# Designing a nanobody against a Polynucleobacter lipoprotein

The surface covered by this nanobody consisted mostly of β-strands and their adjoining loops, with a small contribution from a helix. It belonged to the major membrane immunogen, a membrane-anchored lipoprotein from Polynucleobacter.

Target sequence: MNKYTILIMLFSTCLIAACSKSDNTKLSAEKSLELSKKCSDQSIIAFKQLGFKVGTTDFYENHYNNKLNKCFILIQSPIATASANKQLIDAFELKSYAYWEVRFDNKKLENAFQVCEITIPNEPKKLCKSADDFDKFVSAYMNE

Starting nanobody (VHH, 112 residues): EVQLVESGGGLVQAGGSLRLSCVASGINISNHWLAWYRQPPGNERDWVATIHKSASIYADSVKGRFTVSRDNAKNTLYLQMNSLEPEDTATYYCWDYRNLIWGQGTLVTVSS

Backbone model:
Amino acid sequence: MNKYTILIMLFSTCLIAACSKSDNTKLSAEKSLELSKKCSDQSIIAFKQLGFKVGTTDFYENHYNNKLNKCFILIQSPIATASANKQLIDAFELKSYAYWEVRFDNKKLENAFQVCEITIPNEPKKLCKSADDFDKFVSAYMNE
Amino acid sequence: EVQLVESGGGLVQAGGSLRLSCVASGINISNHWLAWYRQPPGNERDWVATIHKSASIYADSVKGRFTVSRDNAKNTLYLQMNSLEPEDTATYYCWDYRNLIWGQGTLVTVSS
């Protein structure tokens, strides 16, 4: 058996192993990209269905959460009189997971207070205390 | 400590321009909902403008004349006021919706 035959066999084995490993990585990356694209497309639909308008002061971010296999939309919108709010919503089911808002007693700035609620579907409603608490809760859905 | 400090107010003739600044300390106001409010003499505070990220919204009475902006590197919110009218006379406050705070205000007086 000559040195060229051995080299061909070793080269073929290495190529098959490298190719198989590369194909699995490519398929995983392609699936992740596909899910992110579907989530992005659905987020625009959900944003409009909920009554928000593209190209205004209404904003959203979307994220496909791989742990939960769910698409989340985080909507941030001024409501009439420029009050601020944030909402975490399942973009397909349109179910709210959390809500944060600034409200004003008697429409006075000095009487402003926060409303912060966690509303995970099929769980009892919980109260959060601040924008920081809201953001910490939301981070588990929007960054994983 | 956490503070917002407004500045740049003063006396200006009708038709003139003025730029207000709001410098934040003790917090980073990047990505916050920020607003300008004003309180005319003897009246309640009125909303002027809100900025969030790259988008802004204005009260009808100032639309086209005022521009809100921010410089995140300087931790500063701005209000550019053009074509000023006597009705713009007020103490101007910046507001951070996240922390529910405003500063001491800066007085703008527009003479006819």
């Amino acid at each position: 058996m000559n040195k060229y035959t051995i080299l061909i066999m070793l080269f073929s084995t290495c190529l098959i192993a490298a190719c198989s490993k590369s194909d699995n990585t490519k398929l995983s990356a392609e699936k992740s990209l596909e899910l992110s694209k579907k989530c992005s497309d659905q987020s625009i639909i959900a944003f409009k269905q909920l009554g928000f308008k593209v190209g205004t002061t209404d904003f959203y971010e979307n994220h496909y959460n791989n742990k939960l296999n769910k698409c989340f939309i985080l909507i941030q919108s001024p409501i009439a009189t420029a009050s601020a709010n944030k909402q975490l919503i399942d973009a397909f089911e349109l179910k709210s997971y959390a809500y944060w808002e600034v409200r004003f007693d008697n429409k006075k700035l000095e009487n402003a207070f926060q409303v912060c609620e966690i509303t995970i579907p099929n769980e009892p409603k919980k109260l959060c205390k601040s924008a920081d608490d809201f953001d910490k809760f939301v981070s588990a859905y929007m960054n994983e | 400590e956490v503070q917002l400090v407004e500045s740049g107010g003063g006396l200006v003739q009708a038709g003139g321009s003025l730029r207000l600044s709001c410098v934040a300390s003790g917090i980073n106001i990047s990505n916050h909902w920020l607003a300008w409010y004003r309180q005319p003499p003897g009246n309640e505070r009125d909303w002027v403008a809100t900025i969030h990220k790259s988008a802004s919204i204005y009260a009808d009475s100032v639309k086209g004349r005022f521009t809100v902006s921010r410089d995140n590197a300087k931790n500063t919110l701005y209000l550019q006021m053009n074509s000023l009218e006597p009705e713009d006379t007020a103490t101007y406050y910046c507001w951070d919706y996240r922390n529910l705070i405003w500063g001491q205000g800066t007085l703008v007086t527009v003479s006819s």

All structures and binding effects here were computed, and experiments would be needed to confirm them. Residues are numbered sequentially along each chain, without an antibody numbering scheme. Each candidate carried edits to the nanobody and was compared with the parent sequence, meaning the best design up to that point.

## 1. A55E

In CDR2, A55 rested against target residues T57 and F59. With glutamate there, predicted affinity fell sharply, and the starting design remained the parent sequence. No reliable bound structure emerged, though a longer, charged side chain may have been hard to accommodate beside the target's aromatic ring.

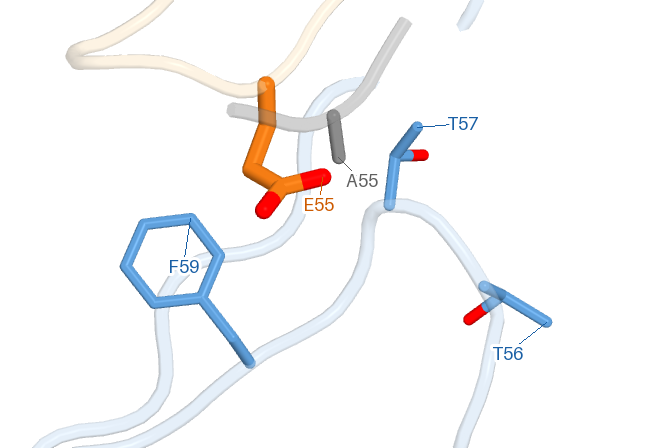
A55E beside target T56, T57 and F59, with the old side chain gray, the new one orange and target residues blue. Dashes in these pictures mark polar contacts in a single prediction; a bond that most other predictions lack is treated as absent in the text.

## 2. W33P + R98Y

W33 in CDR1 covered target Q76, S77, P78 and A84. R98 in CDR3 formed salt bridges with target D132 and D135, touched A131 and made a backbone hydrogen bond to Q114, but lay near the positive K86. The candidate scored above the parent sequence, and both edits were kept.

P33 touched only target P78, while Y98 hydrogen-bonded to target Q76 and lay against K86, W100 and A131. Nanobody K53 lost its salt bridge to target E61. Replacing charge repulsion with aromatic packing may have helped, but neither edit could be credited alone.

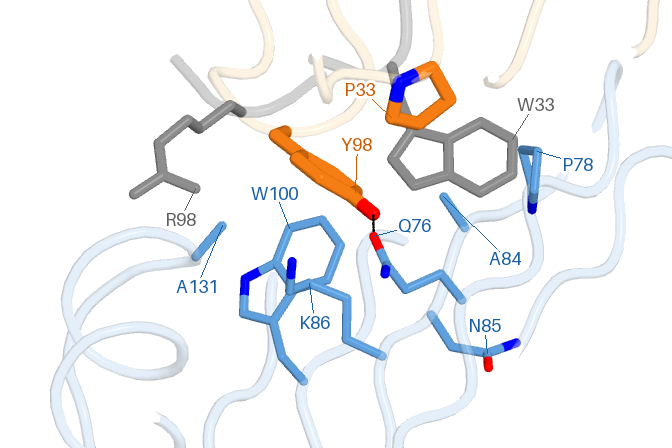
W33P and R98Y with target Q76, P78, A84, K86, W100 and A131.

## 3. Y98F

This edit removed the hydroxyl from Y98, which had bonded to target Q76 while contacting K86, W100 and A131. Computed binding went up, and F98 was carried forward. Its ring met target Q76, K86 and W100. The hydrogen bond seemed dispensable in this background, although the contacts did not explain the gain.

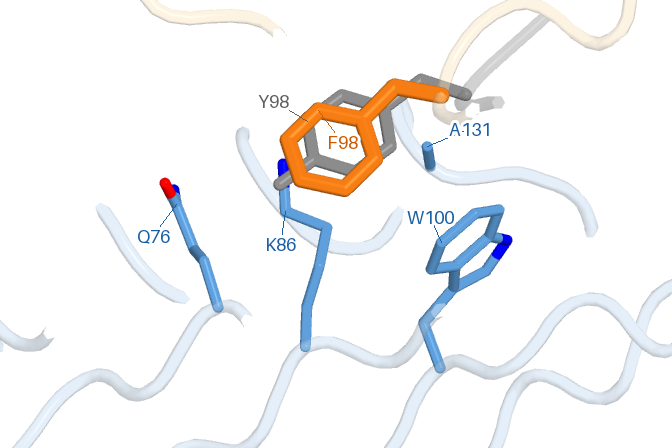
Y98F among target Q76, K86, W100 and A131.

## 4. Y97V

Y97 in CDR3 touched target P78, A80, A84 and F104 and hydrogen-bonded to the backbone of A80. The valine candidate was predicted to bind more weakly and was dropped. V97 reached only target P78, suggesting that a short, branched side chain could not replace tyrosine's reach and polar tip.

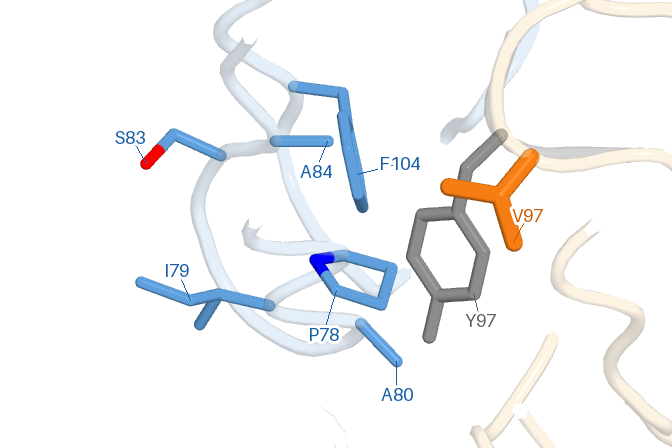
Y97V near target P78, A80, A84 and F104.

## 5. H52F

H52 in CDR2 sat against target T57, F59, Q76 and P78, with a hydrogen bond to the T57 backbone. Predicted affinity rose, and F52 joined the parent sequence. Phenylalanine kept the same neighbours without that bond. A larger, less polar ring probably suited the hydrophobic faces of target F59 and P78.

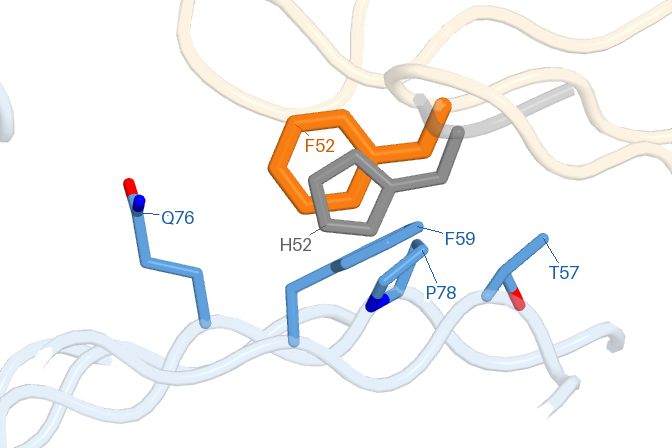
H52F with target T57, F59, Q76 and P78.

## 6. I57F + Y97D

Nanobody I57 in CDR2 touched target T57. Y97 now lay along target P78, A82, S83 and A84 and hydrogen-bonded to the I79 backbone. The pair scored far below the parent sequence and was discarded. The complex could not be modelled with confidence. Burying aspartate's charge was one plausible cost, and extra bulk at nanobody position 57 was another.

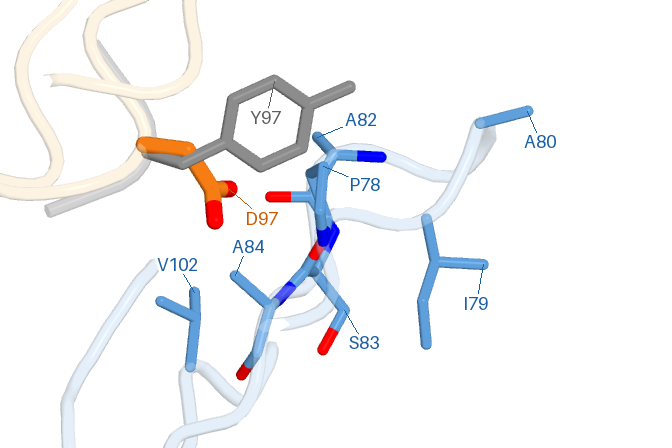
Y97D, overlaid on the parent sequence's pose, near target P78, I79, A82, S83 and A84.

## 7. A55Y + Y97D

A55 adjoined target T57 and F59, while Y97 lined the target stretch from P78 to A84. Computed binding went down steeply, so neither edit was retained. Again there was no dependable pose. The recurrence of Y97D cast suspicion on aspartate, but tyrosine might also have crowded the space that alanine had occupied.

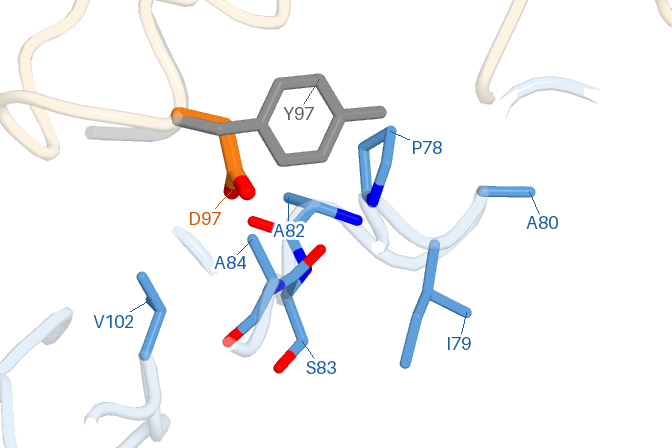
Y97D from this candidate, superimposed on the parent sequence's pose, with target P78, I79, A80 and A84.

## 8. T50Y

T50 in CDR2 made contact with target P78. With tyrosine in its place, the nanobody was predicted to bind much more weakly, and threonine stayed. Y50 reached target T57 as well as P78, but nanobody P33 lost target P78 and nanobody F52 lost target T57. The large ring apparently gained contact at its neighbours' expense.

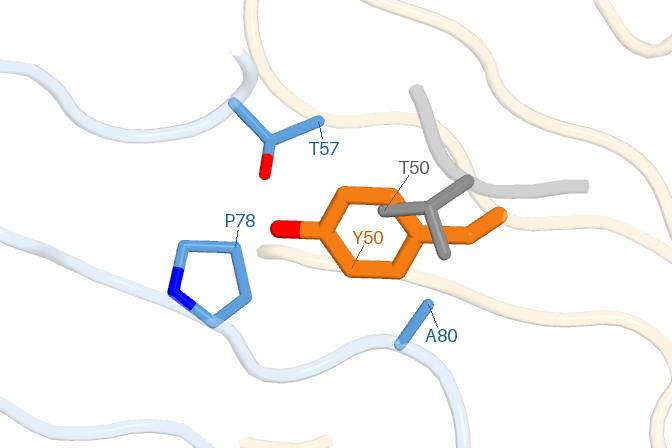
T50Y beside target T57, P78 and A80.

## 9. Y97L + F98D

These edits replaced adjacent CDR3 rings: Y97, along target P78 to A84, and F98, against target Q76, K86 and W100. Predicted affinity fell a long way, leaving the parent sequence unchanged.

L97 only grazed target P78, W100 and V102. D98 formed a salt bridge with target K86 and touched A131, but approached the negative D135. Nanobody K53 also regained its bridge to target E61. The new ion pairs seemingly could not offset the lost packing and added repulsion.

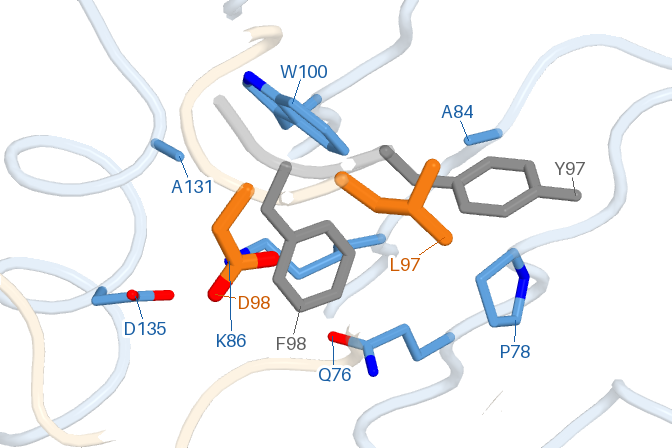
Y97L and F98D with target P78, K86, W100, A131 and D135.

## 10. I57V + F98L

Nanobody I57 met target T57, and F98 spanned target Q76, K86 and W100. This candidate scored well below the parent sequence and was set aside. V57 preserved its contact, whereas L98 held only target K86. That pointed toward the missing ring as the cause, without isolating it.

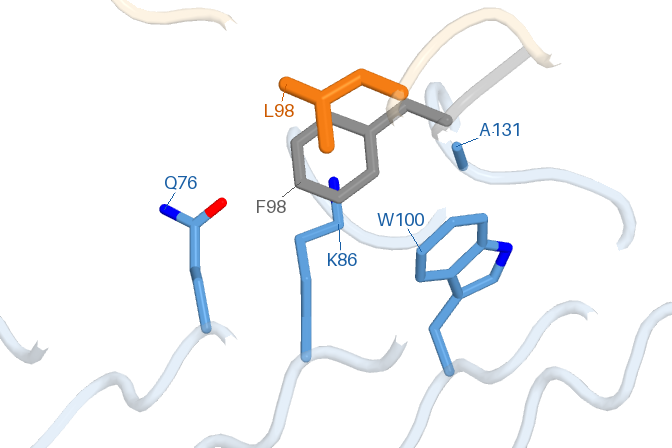
F98L among target Q76, K86, W100 and A131.

## 11. F52L + Y97W

F52 lay against target T57, F59, Q76 and P78, and Y97 bonded to the target's I79 backbone while covering nearby residues. Computed binding went down markedly, and both edits were rejected.

The nanobody shifted on the target, with L52 retaining only target F59. W97 spread over target F59, Q76, P78, A84, N85, K86 and W100 and hydrogen-bonded to Q76. Meanwhile, nanobody P33, Y37 and W47 lost target P78, L109 and A80, respectively. Tryptophan's broad contacts may have come with a poorer overall fit, though either edit could have driven the shift.

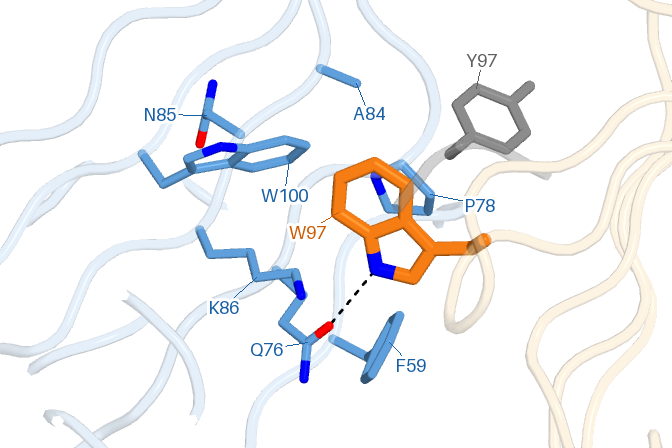
Y97W with target F59, Q76, P78, K86 and W100.

## 12. Y97L

Here leucine alone replaced Y97, which had contacted target P78, A82, S83, A84 and the I79 backbone. Predicted affinity fell, so tyrosine remained. L97 touched target P78 and A80 without a hydrogen bond. A new salt bridge between nanobody E44 and target K107 apparently did not compensate for losing the ring and its hydroxyl.

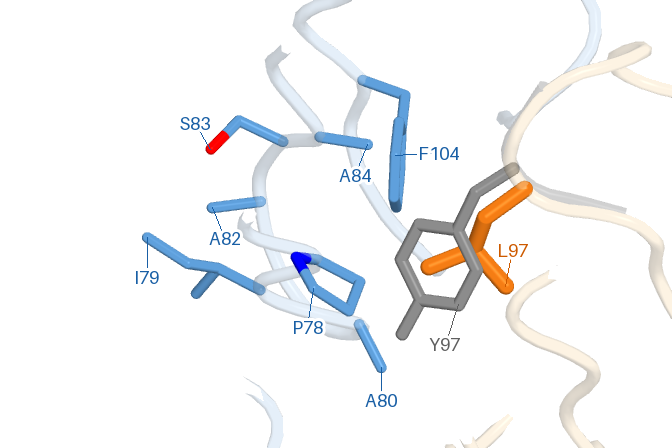
Y97L near target P78, I79, A80, A82 and A84.

## 13. Y97S + F98N

Small polar residues replaced Y97, beside target P78 to A84, and F98, beside target Q76, K86 and W100. The candidate was predicted to bind more weakly and was not kept. S97 merely brushed target A84, W100 and V102, and N98 met only target A131. Reduced packing was the likely cost, but the contacts did not explain why the decline was milder than for Y97L + F98D.

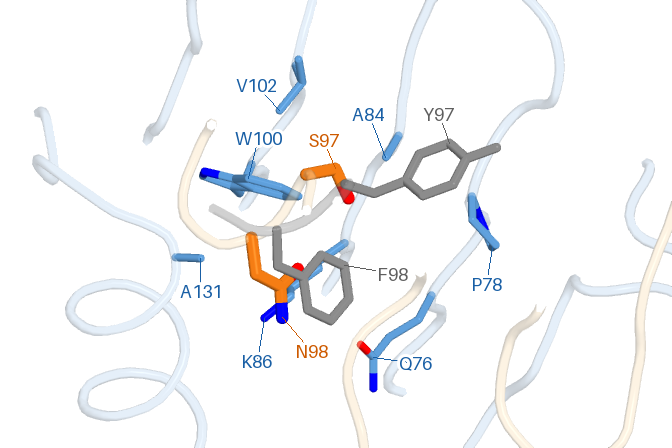
Y97S and F98N with target Q76, A84, K86, W100, V102 and A131.

## 14. F52H + F98R

These edits restored two starting residues. F52 had covered target T57, F59, Q76 and P78, and F98 had covered target Q76, K86 and W100. The combination scored far below the parent sequence and was abandoned.

H52 recovered its bond to the target's T57 backbone. R98 again bridged to target D132 and D135, still close to the like charge of K86. Together with earlier candidates, this suggested that less polar rings were worth more here than those polar bonds.

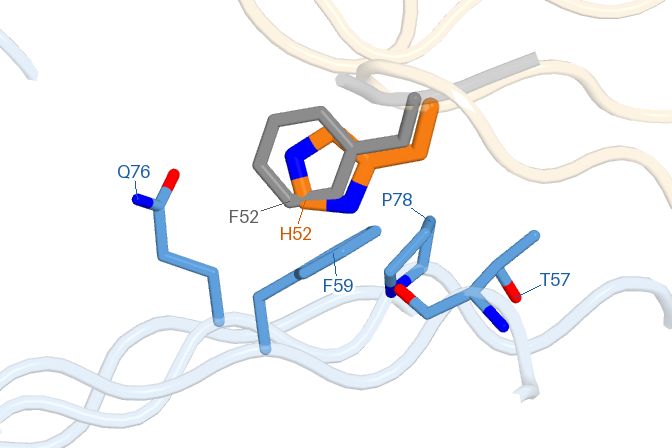
F52H beside target T57, F59, Q76 and P78.

## 15. T50P

Proline replaced T50, which had rested on target P78. Computed binding went down heavily, and threonine was retained. No trustworthy pose was available to interpret. Proline restricts the backbone and lacks an amide hydrogen, so it may have distorted the strand leading into the CDR2 loop.

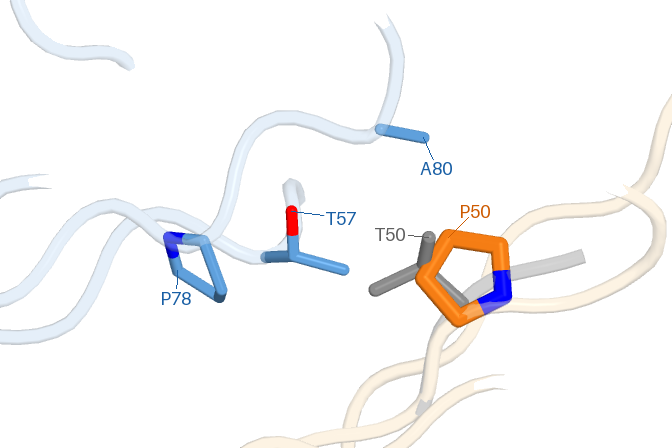
T50P with target T57, P78 and A80.

## 16. I57V + F98Y

Nanobody I57 contacted target T57, while F98 sat against target Q76, K86 and W100. The candidate was predicted to bind more tightly, and both edits were adopted. V57 still touched target T57. Y98 kept target K86 and W100, added A131 and hydrogen-bonded to Q76.

Phenylalanine had scored above tyrosine in candidate 3, before H52F and I57V were present. Valine might therefore have supplied the gain, or the preference at position 98 might have depended on the surrounding sequence.

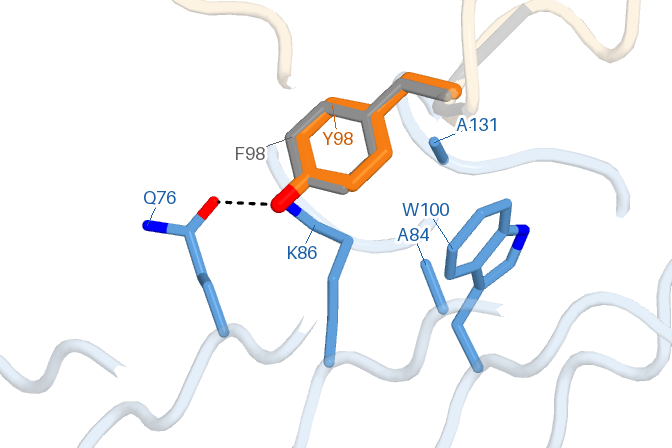
F98Y among target Q76, A84, K86, W100 and A131.

## What the predictions favored

Candidate 16 was the best design overall. It carried W33P + H52F + I57V + R98Y, scored far above the start and had a confidently modelled interface.

Final sequence: EVQLVESGGGLVQAGGSLRLSCVASGINISNHPLAWYRQPPGNERDWVATIFKSASVYADSVKGRFTVSRDNAKNTLYLQMNSLEPEDTATYYCWDYYNLIWGQGTLVTVSS

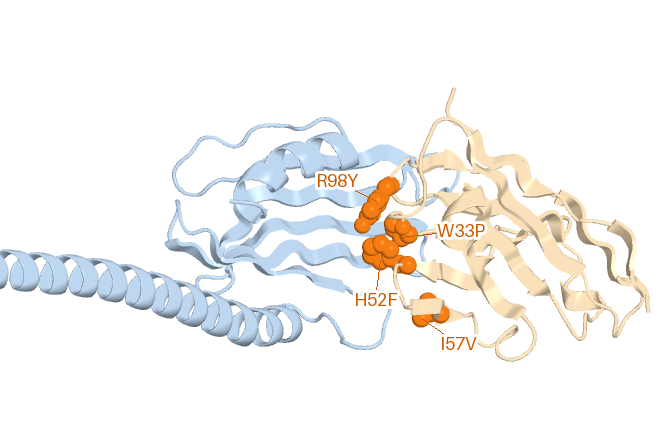
The final complex, with the target pale blue, the nanobody pale orange and side chains that differ from the start as orange spheres.

The predictions favored aromatic side chains at three nanobody positions. Phenylalanine at 52 covered target T57, F59, Q76 and P78. Tyrosine at 97 combined packing with a hydrogen bond to the target backbone, and every candidate that replaced it scored lower. Tyrosine or phenylalanine at 98 lay against target K86 and W100. Nanobody Y37, R45, W47, W95, L100 and W102 extended the interface, but their preferences were untested.

Around those rings, the predictions favored compact nanobody residues: threonine at 50 and alanine at 55, with proline at 33 and valine at 57 supported only through paired edits. They argued against bulk or proline at 50, a long charged side chain at 55, and giving up aromatic packing for a salt bridge at 98, where either charge found a like-charged neighbour on the target.